Binding an exposed strand and its neighbouring helix on pyridoxine 5'-phosphate synthase

This site on bacterial pyridoxine 5'-phosphate synthase posed a mixed chemical problem. It offered a strand with backbone groups available for hydrogen bonding, next to a helix where hydrophobic and charged side chains lay close together. A 93-residue minibinder was edited against it, and each variant was compared with the best design so far, the incumbent. All structures and binding effects here were computed predictions, not experimental findings.

Target sequence: MIELGVNIDHVATIRQARRTYEPDPVWAAVEAHLGGADGITVHLREDRRHIQDDDVRRLRDLTHIKLNLEMAATDEMVGIACGLKPEMAMLVPEGRHEITTEGGLDVVGQEAKLKLAVARLADAGIVTSVFIDAELPQVEAPARIGAKVCEIHTGP

Starting binder: GPKRARLPIVVKRDGDKLDVDAKLVQSQYDDAKVDVKRNDDGSARVTLTGDGFEVILDLAKDFLDALLKYVPSVTLTLVVVDGRWRLIFWFNR

A model of the two together, with the target as the first chain:
């Protein structure tokens, strides 16, 4: 299970800014794995600002490297995740209606939507996590919607 | 590579009280030590120390109760890498 994942989004950010083939996030993932990472974390944003669909597909094809996909809880992203079958999917906010004051996912305010997304991901065998603030109502909510995991935003 | 420590902290209900158990599973720090102090008010302090780092988690009772509201136990996994740390919460049914 992924408890120490290395996030490689920044590698894709540089490649997109340069409009080249390098640096390659897939190569970065191999180096992180050889350095002892439990797995690789990437955020496939709806706007594809850095990580692209092809990056995620190539990362999934790597044997022996576990994948944590950070994603919005939208029908598009849930569909992509269910086809990709990462070991873990973390639901993160991307829009202002999804975020709390401290930057975590507002689970309480979106409970019905998130519960359906979590159920679809779980049916596909994907461990679902949420990234939340340390406010007690938000701390209670992940288990209620069926998430297996949460991480709590501590801020700076 | 970088040194790591992994400490699962299992929190579960035991009657009217919360049971907090922490047992070091993996550590590349030679003298890593774990201390668990449970207070009368239901809070707990978990301390993980190693060469060059110390992590102190003060776990308030209301926070632990919120984690356990809909599940019988939660595992808090403390992961330390080169003195930086993360806390990952696993809901156990």
């Amino acid at each position: 299970m992924i408890e120490l994942g290395v996030n490689i989004d920044h590698v894709a950010t540089i490649r997109q800014a340069r409009r080249t083939y390098e640096p390659d996030p897939v190569w970065a993932a191999v180096e992180a794995h050889l350095g002892g990472a439990d797995g690789i974390t990437v955020h496939l944003r709806e706007d594809r600002r850095h990580i692209q669909d092809d990056d995620v597909r190539r990362l999934r094809d790597l044997t022996h490297i576990k994948l944590n996909l950070e994603m919005a809880a939208t029908d598009e992203m849930v569909g992509i995740a269910c086809g990709l079958k990462p070991e873990m999917a973390m639901l993160v906010p991307e829009g202002r209606h999804e975020i709390t004051t401290e930057g975590g996912l507002d689970v309480v305010g979106q409970e019905a939507k998130l519960k359906l997304a979590v159920a679809r991901l779980a049916d596909a065998g994907i461990v679902t996590s949420v990234f939340i603030d340390a406010e007690l109502p938000q701390v209670e909510a992940p288990a209620r919607i069926g998430a297996k995991v949460c991480e709590i935003h501590t801020g700076p | 590579g970088p040194k790591r420590a992994r400490l699962p902290i299992v929190v579960k209900r035991d009657g009217d009280k919360l049971d907090v158990d922490a047992k070091l599973v993996q550590s590349q720090y030679d003298d890593a030590k774990v201390d668990v102090k449970r207070n009368d008010d239901g809070s707990a302090r978990v301390t993980l120390t190693g060469d060059g780092f110390e992590v102190i988690l003060d776990l308030a009772k209301d926070f632990l109760d919120a984690l356990l509201k809909y599940v019988p136990s939660v595992t808090l996994t403390l992961v330390v890498v080169d003195g930086r740390w993360r806390l990952i919460f696993w809901f156990n049914r």

At the start, binder strand 8 paired with the target strand around K148 and C150, binder helix 1 lay against the target's L136, V139 and E140, and binder strand 1 reached the target's N-terminal residues.

The L67->K variant's affinity was estimated to be far lower than that of the incumbent, the starting design. In binder helix 1, L67 had rested against the target's V139, and with lysine there no reliable bound arrangement emerged. The likely cause was the cost of forcing a charge into a hydrophobic contact.

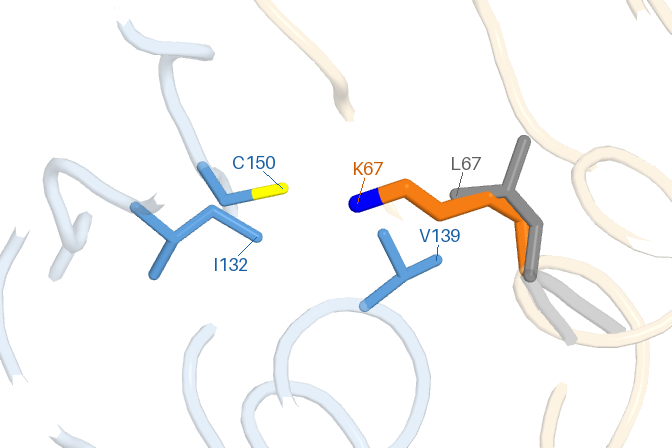
L67->K near target I132, V139 and C150, with the old side chain in gray, the new one in orange and target residues in blue. Here and below, any dashes link polar atoms that lie close in one sampled model; some don't hold up in repeat predictions, and the text doesn't count them.

The predicted effect of F63->D on binding was severely detrimental. This helix 1 phenylalanine had spanned the target's L136, V139 and I152, whereas aspartate only grazed L136. Neighbouring contacts shifted too, with binder A66 leaving target V139. A short, charged side chain probably could not cover this nonpolar patch.

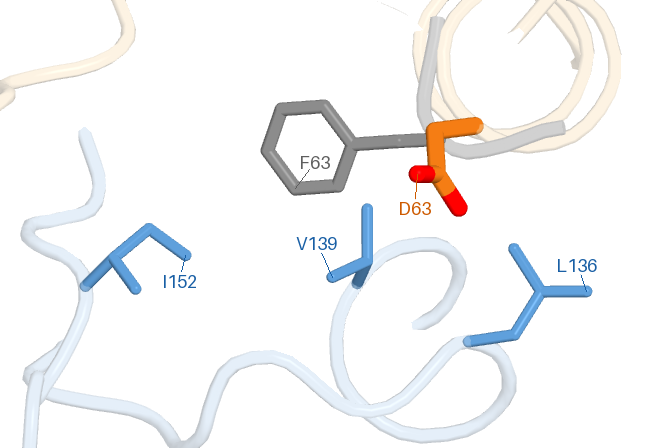
F63->D with target L136, V139 and I152.

A66->V, also in helix 1, likely made for a looser binder than the incumbent, according to the prediction. Valine met the target's V139 and E140 just as alanine had, and binder Y70 and W85 even gained contacts, so the contacts did not explain the loss. A beta-branched residue may have suited this closely fitted helical position less well.

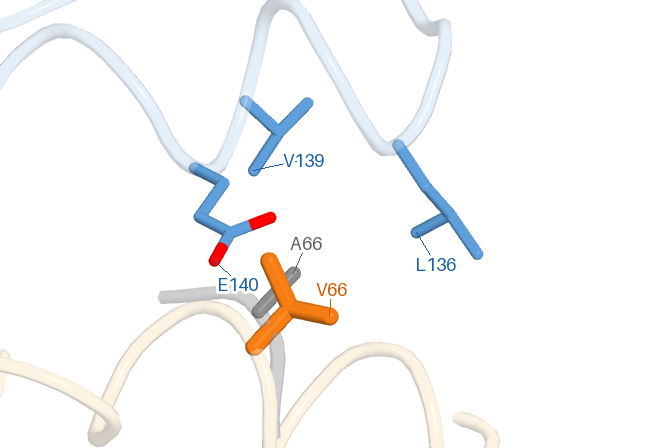
A66->V with target L136, V139 and E140.

With R6->K, modelled binding came out about equal to the incumbent's. Lysine on binder strand 1 kept both the packing and the salt bridge that arginine had made with the target's E3, suggesting that either positive side chain could serve. Arginine stayed.

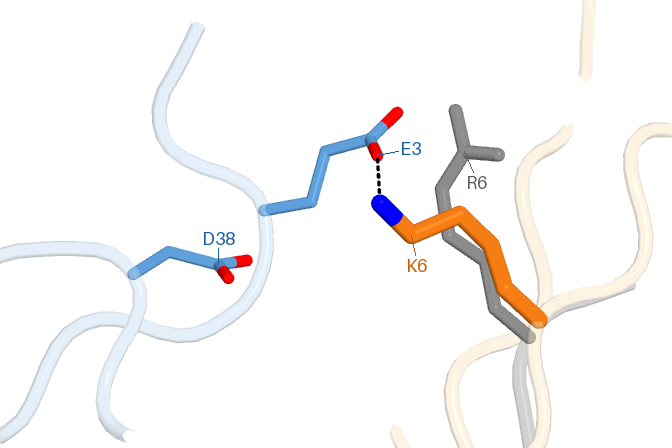
R6->K with target E3 and D38.

The A66->K variant looked like a much worse binder than the incumbent in the prediction. Lysine lay against the target's L136 instead of V139 and E140. Despite some new contacts elsewhere, binder F63 lost target I152, and binder D62 and K69 lost packing as well. Together with the valine result, this suggested that helix 1 needed a small residue here to seat properly.

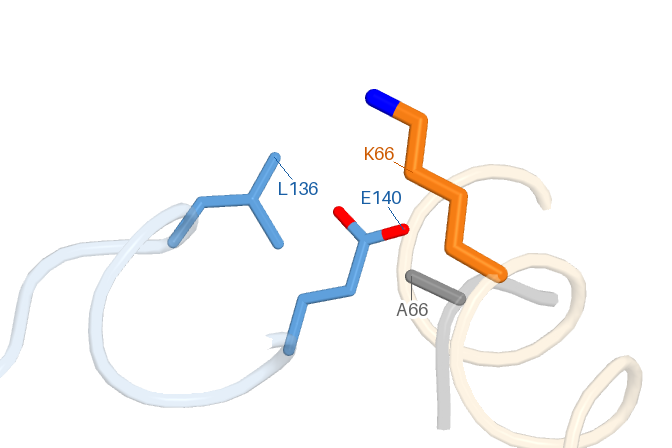
A66->K with target L136 and E140, the old binder overlaid on the new pose.

Predicted binding after F63->E deteriorated sharply. Glutamate, longer than aspartate, still leaned on the target's L136, but the ring's contacts with V139 and I152 were gone. Both acids thus pointed to a need for nonpolar bulk where the target's helix met its strand.

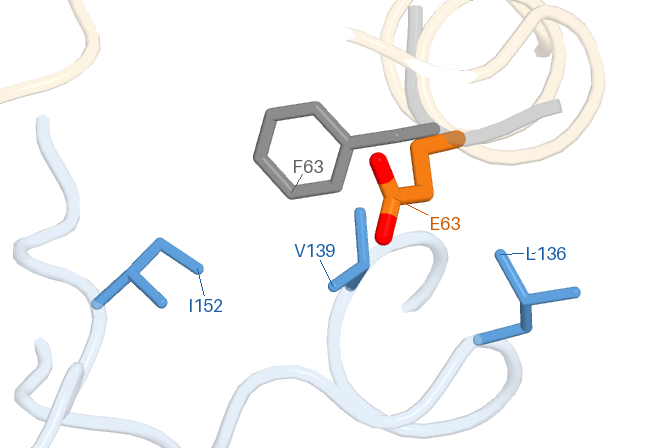
F63->E with target L136, V139 and I152.

The F89->Y variant's affinity was estimated to be higher than the incumbent's, and it became the new incumbent. On binder strand 8, tyrosine kept phenylalanine's backbone hydrogen bond to the target's C150 and its packing against C150 and I152. The added hydroxyl made no evident new interaction, so the contacts left the gain unexplained.

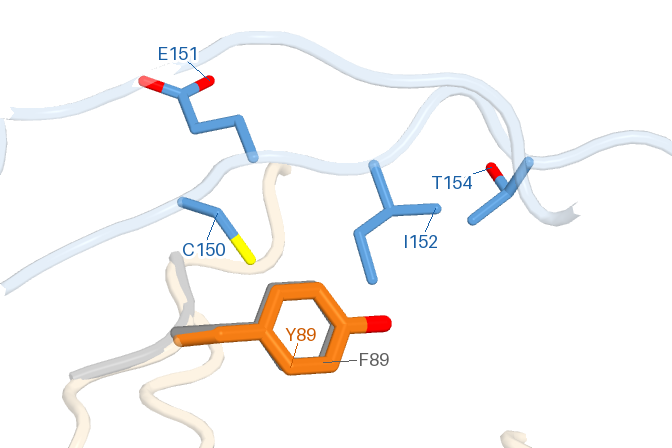
F89->Y with target C150, E151, I152 and T154.

The computed effect of L87->K, made with Y89 in place, was strongly detrimental. This strand 8 leucine had only brushed the target's E151, and lysine made similarly glancing contact with E151, I152 and T154. A salt bridge from binder R4 to target D38 also disappeared. The local contacts hardly accounted for so large a loss, but leucine may have been supporting the binder's own hydrophobic packing.

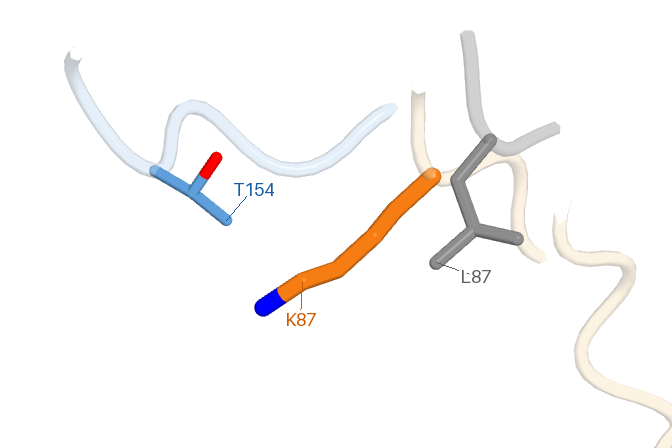
L87->K with target T154.

R6->Y was predicted to make the binder looser than the incumbent. Tyrosine settled against the target's M1 and gave up the salt bridge to E3, while binder W90 lost M1 and binder R4 lost its pairing with target D38. Since lysine had been tolerated, the missing positive charge was the likeliest cause.

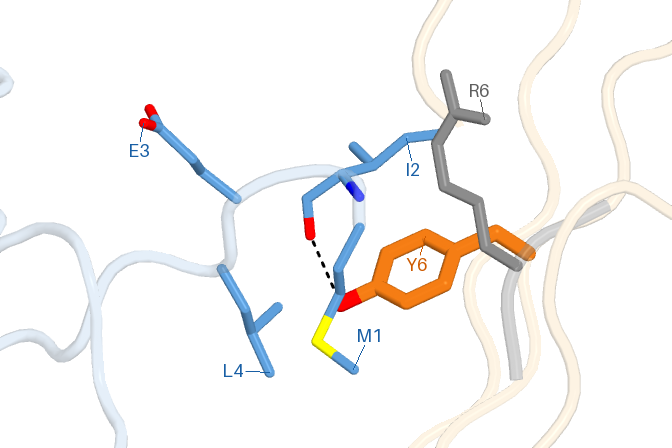
R6->Y with target M1, I2, E3 and L4.

With Y70->D, computed binding came out weaker than the incumbent's. From the loop after helix 1, tyrosine had lain against the target's R144 and hydrogen-bonded to it. Aspartate only skimmed the target's E140, A143 and R144. An acid can pair with arginine, but this one was probably too short, and nearby E140 may have repelled it.

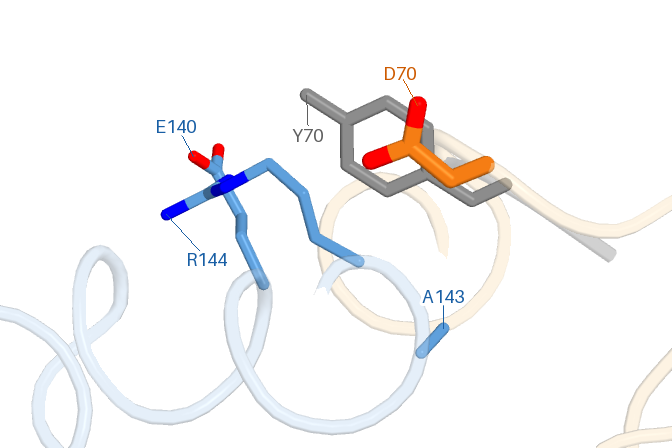
Y70->D with target E140, A143 and R144.

The R6->K variant, this time built on the Y89 design, looked neither better nor worse than the incumbent in predicted binding. Lysine lost close packing with the target's E3 but held the salt bridge, again suggesting that charge mattered most here. The edit was not carried forward.

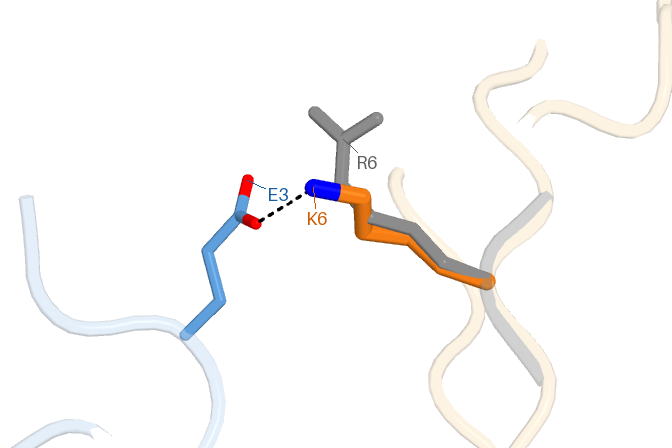
R6->K with target E3.

Modelled binding after I88->P deteriorated drastically. Isoleucine on strand 8 had contacted the target's E3 and E151, and the proline variant could not be placed on the target with any confidence. Proline lacks a backbone NH and fits poorly within a sheet, so it probably distorted the pairing strand as well as removing those contacts.

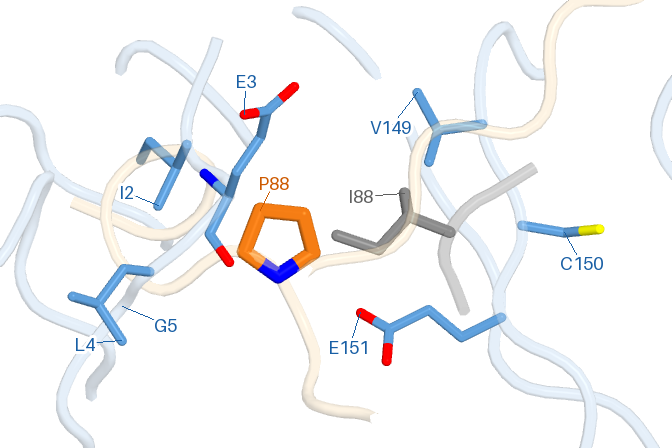
I88->P overlaid on the earlier design's pose, with target I2, E3, L4, G5, V149, C150 and E151.

The W90->I variant's affinity was estimated to be close to the incumbent's. Tryptophan on strand 8 had touched the target's M1 and V149, while isoleucine touched M1 and K148. A smaller hydrophobe apparently did about as well as the large ring, and W90 was retained.

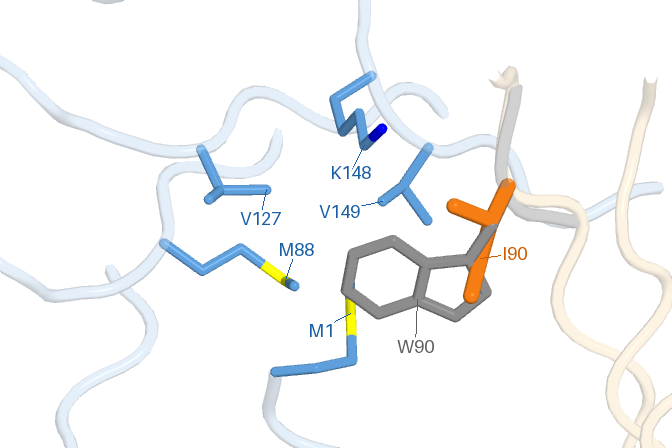
W90->I with target M1, M88, V127, K148 and V149.

The predicted effect of Y89->V was favorable, and this variant became the incumbent. Valine preserved the backbone hydrogen bond to the target's C150 and the packing against C150 and I152. Elsewhere, binder T77 gained a hydrogen bond and packing with target E3, and binder W85 reached target T154, while binder R4, R6 and W90 each gave up some contact. Valine favors strand geometry and may have let the sheet settle differently. Smaller size alone was no explanation, because tyrosine had beaten phenylalanine.

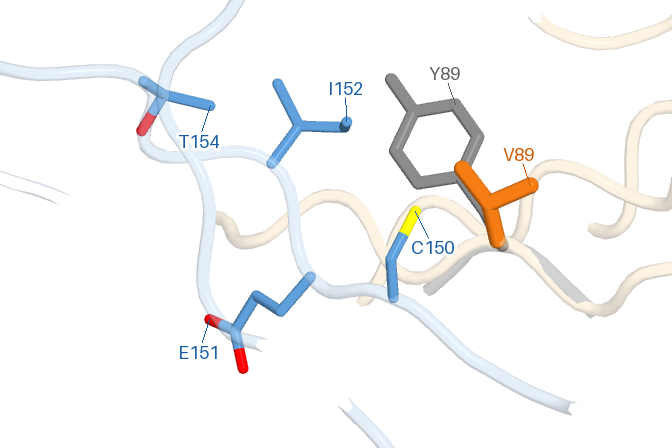
Y89->V with target C150, E151, I152 and T154.

R86->M was expected to leave the binder looser than the V89 incumbent. Arginine on strand 8 had formed a salt bridge with the target's E151 and a hydrogen bond to the backbone of E3. Methionine made neither and scarcely reached E151. Binder W90 regained contact with target M1, but that apparently did not make up for the lost polar interactions.

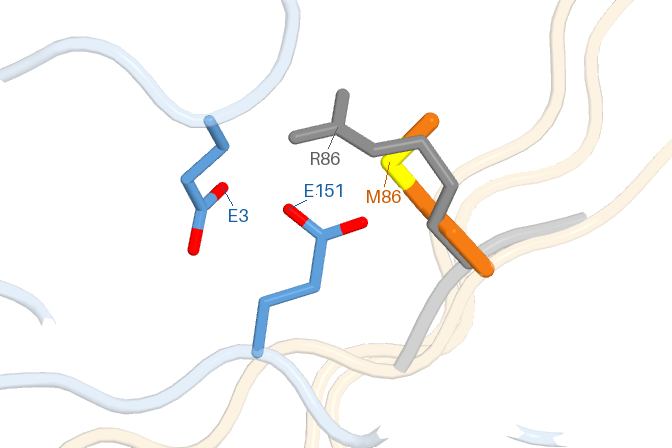
R86->M with target E3 and E151.

The best design overall was the Y89->V variant. It differed from the start only by F89->V, reached by way of tyrosine, yet it was predicted to bind far better, with a confidently modelled interface.

Final binder: GPKRARLPIVVKRDGDKLDVDAKLVQSQYDDAKVDVKRNDDGSARVTLTGDGFEVILDLAKDFLDALLKYVPSVTLTLVVVDGRWRLIVWFNR

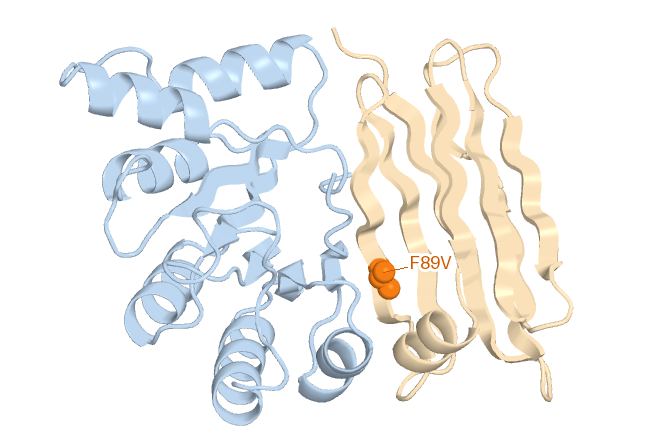
The final complex, with the target in pale blue, the binder in pale orange and the side chain changed by F89->V as orange spheres.

Taken together, the predictions favored a binder with a regular strand 8, whose L87, V89 and F91 backbones paired with the target's I152, C150 and K148. Valine was the best residue tried at binder position 89, while position 90 accepted either tryptophan or isoleucine. On helix 1, they favored hydrophobic F63 and L67 over the patch around target V139, with a small alanine at 66. Around this core, they favored a positive charge at binder position 6 for target E3, arginine at 86 for target E151, and tyrosine at 70 for target R144. The binder changes to avoid were acids at 63 or 70, lysine at 67 or 87, larger residues at 66, proline in the pairing strand, and loss of the positive charge at 6 or 86.